Interviewer: What is the target?

Designer: A death-on-curing protein from Eubacteriales, possibly just one domain of it. We are fitting a 66-residue minibinder to it.

Interviewer: The target's sequence is: MKRISVEQVIKLHDKLVGATGGHTGVRDFKLLESALNNAYATFDGRDLYEALEAKCANICFCMVYNHPFIDGNKRIGLYVMLILLEYNEMKLDFSQDDLVDLGLGIANGTYKQDYIQKWIIDHKV

The binder starts as: LREPTKAERRRALRALVREVERGGDLPIKVVLLFMAAYPGLYAIPDDGYSPEERYRRFERAYRAAQ

Folding the sequences together gives this model.
């Protein structure tokens, strides 16, 4: 699949968080690398997360869980997920209310990676 | 800001993805259009400013870029 680099995510974060306020900047660079690379991990020569939806959900979840930025970790997790899905030509159809519900559940810890993956599948065109 | 159409959201997301693929700096206008297309992300609790203050800052920047 087409990927997004650590450098590209930092650029995105700078613009997206900077435009709405908050501290730009990386809190922990190793945790940022981990959040973006965990999705591509293999075990016994097999992908741990095989489907595009699984990889994008893992990246979103790890961005939130690892807290690699000073501010905006939940927002950047969702932004990177949406960008990666479009970059890999997956079309989604969802309302603003669907997105708000997803974001609130991620923020309060109710929605984990498996739910995020199911959410992507359920809104696939 | 009014509710964006599905077509407007698609266009804004595609424009942002093209700039990411090109590399280099991201044009602020493209970033602001993407953010305007996905306003539900303002309501998400997150670190930093409140959702209300984030919305005020975004709206000011968006209007200035028009």
């Amino acid at each position: 699949m087409k990927r997004i680099s650590v450098e590209q995510v930092i650029k995105l974060h700078d613009k997206l968080v900077g435009a709405t306020g908050g501290h730009t900047g990386v809190r922990d660079f190793k945790l940022l690398e981990s959040a973006l690379n965990n999705a591509y991990a293999t075990f016994d020569g097999r992908d741990l997360y095989e489907a595009l939806e699984a990889k994008c959900a893992n990246i979103c979840f790890c961005m939130v869980y690892n807290h690699p930025f000073i501010d905006g970790n939940k927002r950047i997790g969702l932004y990177v997920m949406l960008i990666l899905l479009e970059y890999n030509e997956m079309k989604l159809d969802f309302s603003q209310d669907d997105l708000v519900d997803l974001g609130l559940g991620i923020a309060n810890g109710t929605y984990k990676q498996d739910y995020i993956q199911k959410w992507i599948i359920d809104h696939k065109v | 800001l009014r509710e964006p159409t599905k077509a407007e959201r698609r266009r804004a997301l595609r424009a942002l993805v093209r700039e990411v693929e090109r590399g280099g700096d991201l044009p602020i206008k493209v970033v602001l259009l993407f953010m305007a297309a996905y306003p539900g992300l303002y309501a998400i609790p997150d670190d930093g400013y409140s959702p209300e203050e984030r919305y005020r800052r975004f709206e000011r920047a968006y209007r200035a870029a028009q």

Where do they meet?

Designer: On a mostly helical target surface, with hydrophobic residues such as Leu12, Tyr79 and Ile83, charged ones such as Lys15, Arg75 and Glu86, and loops around Gly21 and Gly72. The structures are models, and every verdict on binding is a prediction drawn from them, not a measurement.

Interviewer: What happens when the binder's proline 45 goes to isoleucine?

Designer: Predicted binding stays about level. This loop proline rests against the target's Leu104 and Ala107, whereas isoleucine only grazes the target's Lys74. Those contacts seem dispensable, and the parent sequence, our best so far, stays.

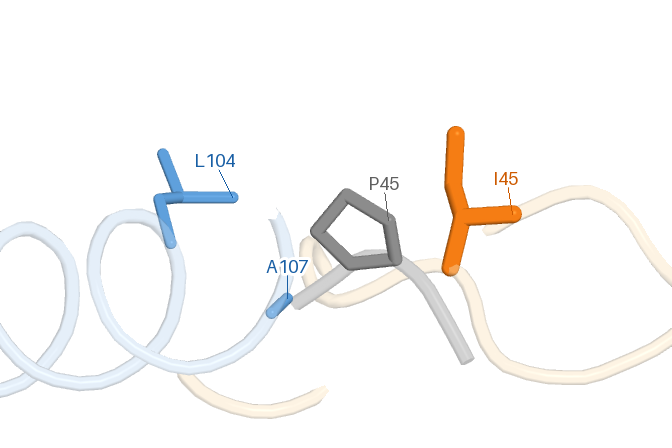
Proline 45 to isoleucine near the target's Leu104 and Ala107, with the old side chain gray, the new one orange and target residues blue. In every panel, a dashed line is a polar contact in that particular model; only those that persist from model to model count as bonds in the text.

Interviewer: And leucine 26 to isoleucine?

Designer: No real change in binding is expected. In this binder loop, leucine touches the target's Leu12 and Lys15, and isoleucine keeps only Lys15, apparently at little cost. Leucine remains.

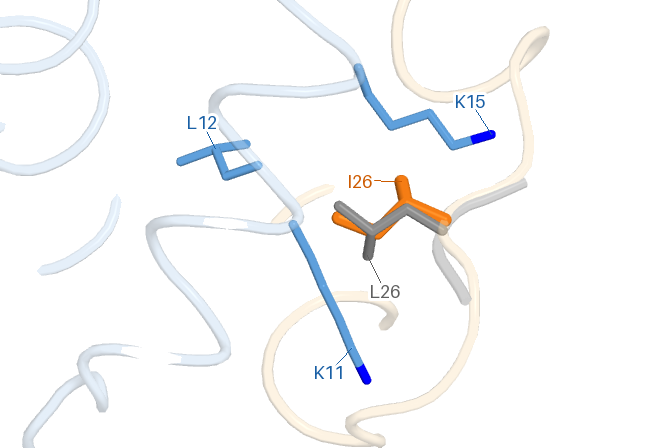
Leucine 26 to isoleucine, with the target's Lys11, Leu12 and Lys15.

Interviewer: What about leucine 16 to methionine, in the binder's first helix?

Designer: This mutant is expected to be a stronger binder, and it becomes the parent sequence. Methionine keeps leucine's contact with the target's Ile83 but loses the one with Leu12. Elsewhere, the binder's Val20 reaches the target's Tyr87, and its Ile28 the target's Lys15. A flexible side chain may let the helix settle better.

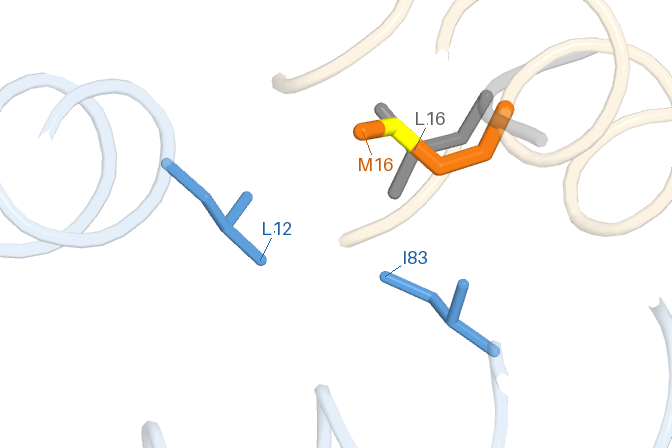
Leucine 16 to methionine, with the target's Leu12 and Ile83.

Interviewer: Valine 20 to arginine, on the same helix?

Designer: We expect a much weaker binder. Valine nestles against the target's Ile4 and Tyr87, and its backbone hydrogen-bonds to Gln8. With arginine, the model cannot place the binder reliably. A long, charged side chain probably does not fit this greasy spot, so valine stays.

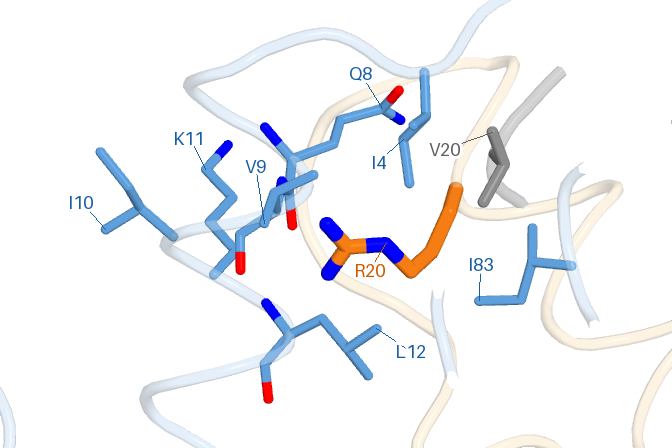
Valine 20 to arginine, laid onto the parent sequence's pose, with target residues including Ile4, Gln8, Leu12 and Ile83.

Interviewer: How does tyrosine 49 to arginine fare?

Designer: It is expected to be a stronger binder, so the edit carries forward. Both side chains touch the target's Gly21, but the surrounding binder loop changes: Asp47 gains a salt bridge to the target's Arg75, and Asp46 a backbone hydrogen bond to the target's Gly72. The benefit may come through these neighbours.

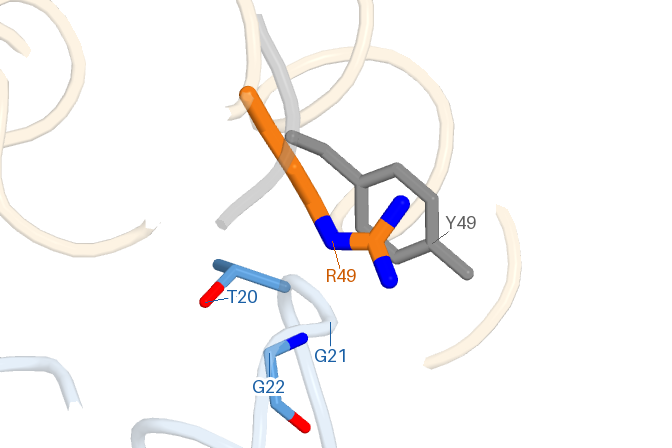
Tyrosine 49 to arginine, with the target's Thr20, Gly21 and Gly22.

Interviewer: And leucine 26 to isoleucine on this parent sequence?

Designer: Again the mutant is expected to be neither stronger nor weaker. Contact with the target's Leu12 goes, while a backbone hydrogen bond to its Lys15 survives. Leucine is retained.

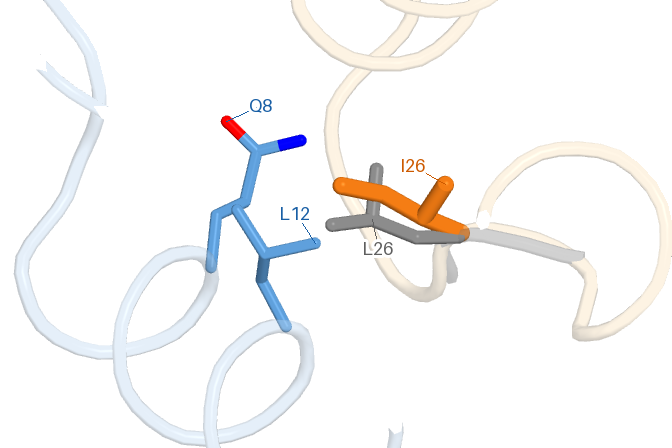
Leucine 26 to isoleucine, with the target's Gln8 and Leu12.

Interviewer: Isoleucine 28 to valine, in the binder's second helix?

Designer: A weaker binder is expected, and we keep isoleucine. Both residues lie against the target's Lys15, so the contacts offer no clear explanation. Being a carbon smaller, valine may cover less of the lysine's hydrocarbon stem.

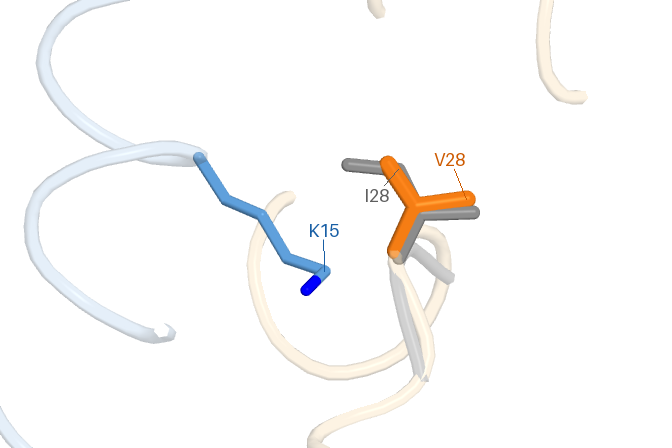
Isoleucine 28 to valine, with the target's Lys15.

Interviewer: What does tyrosine 42 to phenylalanine do?

Designer: It gives what is expected to be a stronger binder, and our new parent sequence. In the binder's third helix, tyrosine only brushes the target's Thr20 and Tyr79, while phenylalanine sits properly against Thr20. Dropping the hydroxyl may let the ring settle without burying a polar group.

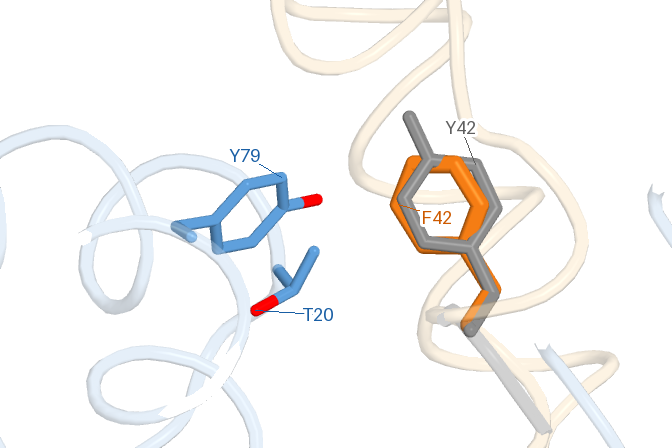
Tyrosine 42 to phenylalanine, with the target's Thr20 and Tyr79.

Interviewer: Arginine 10 to asparagine, back in the first helix?

Designer: Expected binding hardly moves, so arginine stays. It forms a salt bridge with the target's Glu86 but also lies near the target's positive Lys91. Asparagine makes no lasting contact, so perhaps an attraction and a repulsion disappear together.

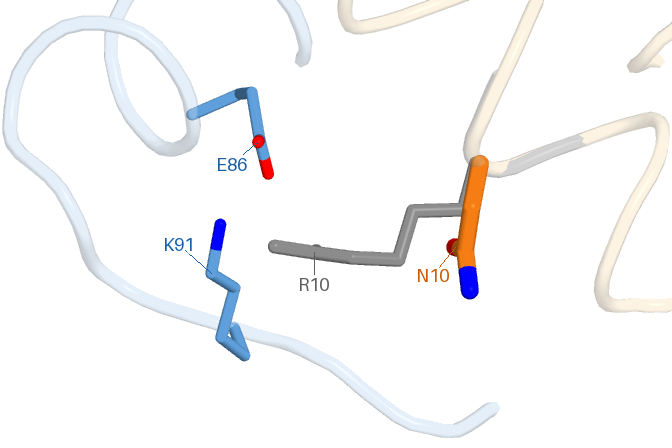
Arginine 10 to asparagine, with the target's Glu86 and Lys91.

Interviewer: And leucine 32 to alanine?

Designer: That mutant is expected to be a far weaker binder, and it is dropped. This second-helix leucine only skims the target's Ala19, and losing that hardly explains the result. However, binder contacts with the target's Gln8 and Tyr87 also vanish, suggesting that leucine supports the binder's own shape.

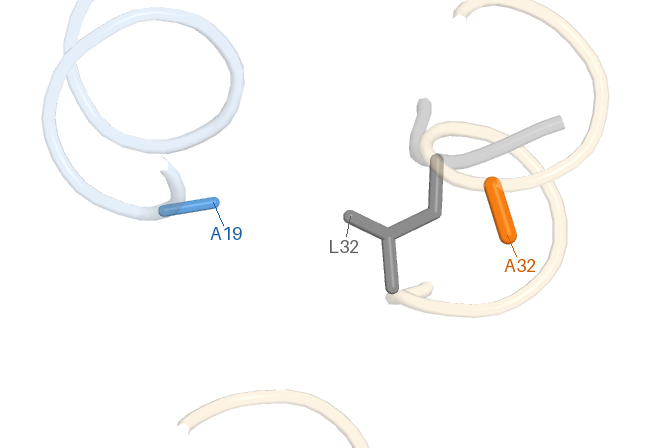
Leucine 32 to alanine, with the target's Ala19.

Interviewer: What about leucine 26 to phenylalanine?

Designer: The expectation is a weaker binder, so leucine stays. The ring keeps leucine's contacts and adds the target's Lys11, but the binder's Gly24 loses its hydrogen bond to the target's Gln8, and its Asp25 the salt bridge to the target's Lys15. The extra bulk may displace the loop.

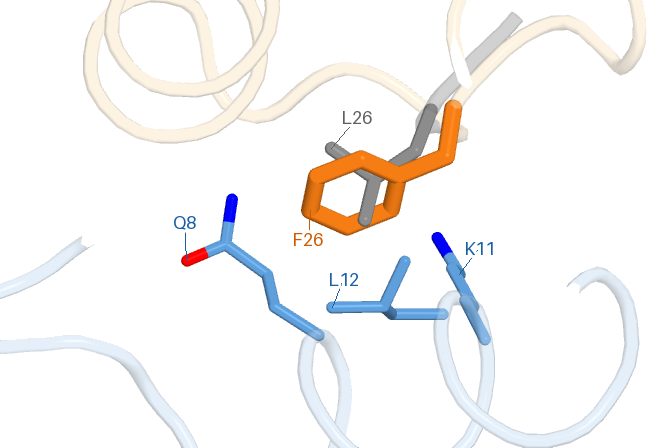
Leucine 26 to phenylalanine, with the target's Gln8, Lys11 and Leu12.

Interviewer: Aspartate 46 to histidine?

Designer: This is expected to be a much weaker binder, and we keep aspartate. From its loop, aspartate hydrogen-bonds to the target's backbone at Gly72 and Arg75 and forms a salt bridge with Arg75. Histidine still hydrogen-bonds to that arginine, but the salt bridge is gone, as is the one from the binder's Asp47. The pocket seems to want a compact negative group.

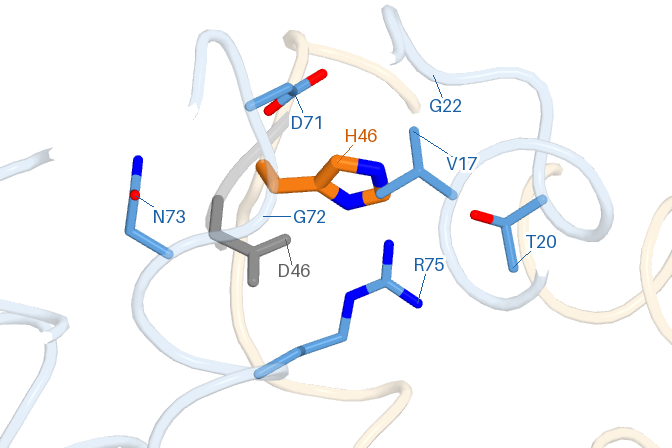
Aspartate 46 to histidine, with target residues including Asp71, Gly72 and Arg75.

Interviewer: Glycine 24 to proline?

Designer: It should bind about as well, by prediction, and glycine remains. Proline has no backbone NH, and this loop position loses its hydrogen bond to the target's Gln8. The binder's Gly23 takes over that bond, which may compensate.

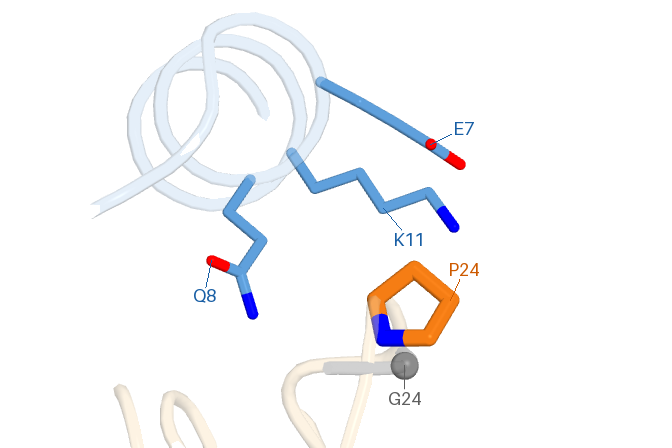
Glycine 24 to proline, with the target's Glu7, Gln8 and Lys11.

Interviewer: How about methionine 35 to isoleucine?

Designer: Here we expect a weaker binder, and the edit is discarded. From the second helix, methionine spans the target's Leu16, Ala19 and Tyr79. The shorter, branched isoleucine touches only Leu16, so reach probably matters.

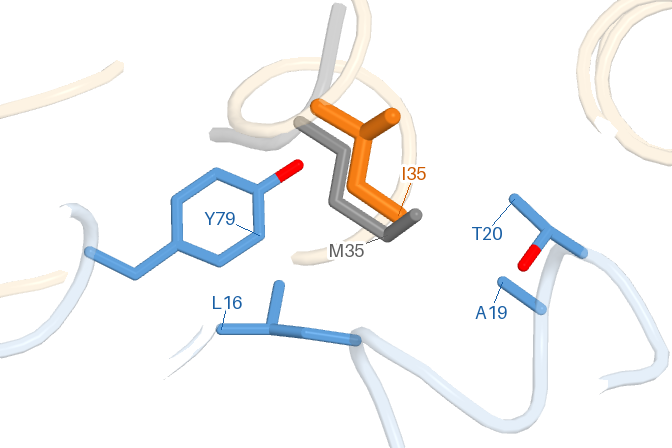
Methionine 35 to isoleucine, with the target's Leu16, Ala19, Thr20 and Tyr79.

Interviewer: Isoleucine 44 to threonine?

Designer: Predicted strength is essentially unchanged. This loop position still touches the target's Gly103 and trades Lys74 for Arg75, so it appears to tolerate a smaller, polar residue. The parent sequence stands.

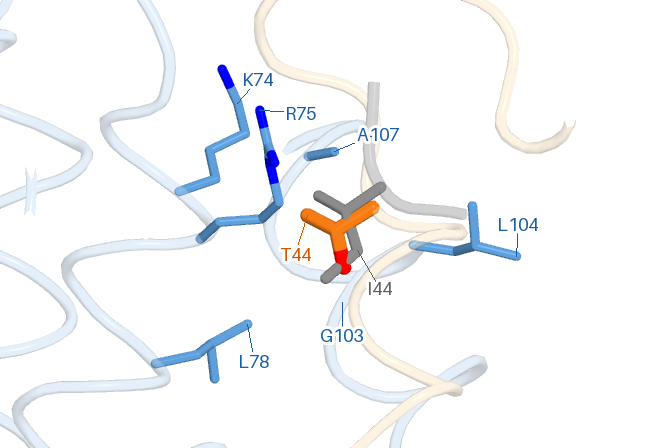
Isoleucine 44 to threonine, with target residues including Lys74, Arg75 and Gly103.

Interviewer: And aspartate 46 to asparagine?

Designer: A far weaker binder is expected, so aspartate stays. Asparagine is nearly the same size but neutral, and it holds none of aspartate's contacts with the target's Gly72, Lys74 and Arg75. Taken with histidine, this points to the negative charge.

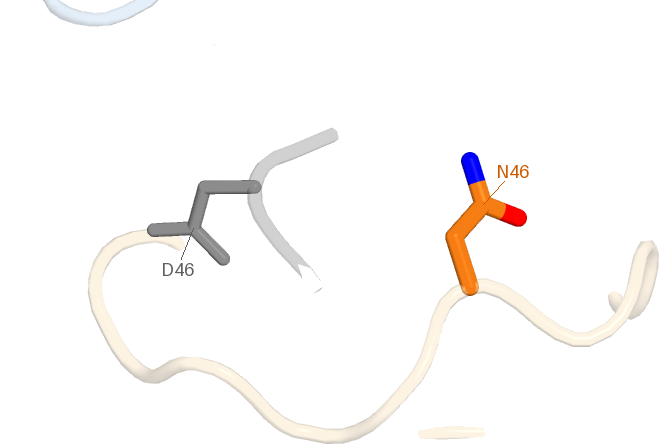
Aspartate 46 to asparagine, with the old binder laid onto the new pose and no target residue near enough to draw.

Interviewer: Leucine 26 to serine?

Designer: The mutant is expected to be a comparable binder, and leucine stays. Serine gives up the target's Gln8 and Leu12 and only grazes its Lys15. With isoleucine also tolerated, the position seems to need little more than avoiding a bulky ring.

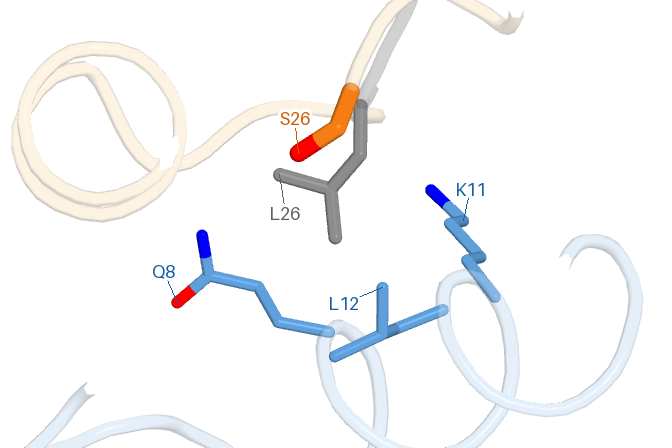
Leucine 26 to serine, with the target's Gln8, Lys11 and Leu12.

Interviewer: Which design is best overall?

Designer: The one combining leucine 16 to methionine, tyrosine 42 to phenylalanine and tyrosine 49 to arginine. It is expected to be a much stronger binder than the starting design, and its interface is modelled with confidence. It reads: LREPTKAERRRALRAMVREVERGGDLPIKVVLLFMAAYPGLFAIPDDGRSPEERYRRFERAYRAAQ

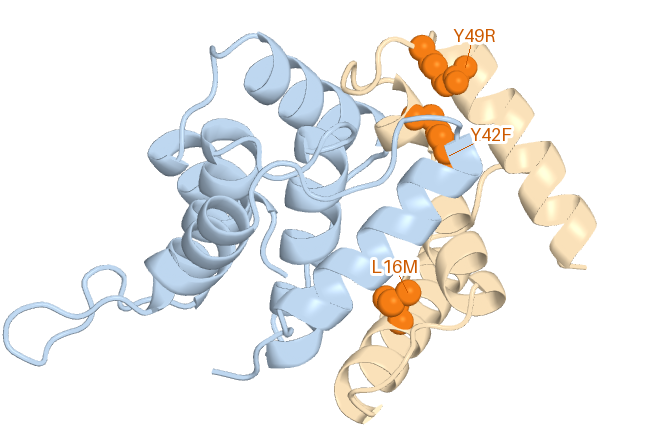
The final complex, with the target pale blue, the binder pale orange and side chains that differ from the start as orange spheres.

Interviewer: So what does this target want from a binder?

Designer: The predictions favor a negative charge beside the target's Arg75, supplied by the binder's Asp46, and a compact hydrophobic residue, the binder's Val20, against the target's Ile4 and Tyr87. They favor methionine at binder positions 16 and 35, meeting the target's Ile83 and Tyr79 respectively, along with phenylalanine at 42 by the target's Thr20 and arginine at 49 by its Gly21. The binder's Ile28 and Leu32 are best kept full-sized, while positions 10, 24, 44 and 45 tolerate the edits tried. What to avoid, on these predictions, is a neutral residue at binder position 46, a long charged one at 20, a shorter branched one at 35 and a bulky ring at 26.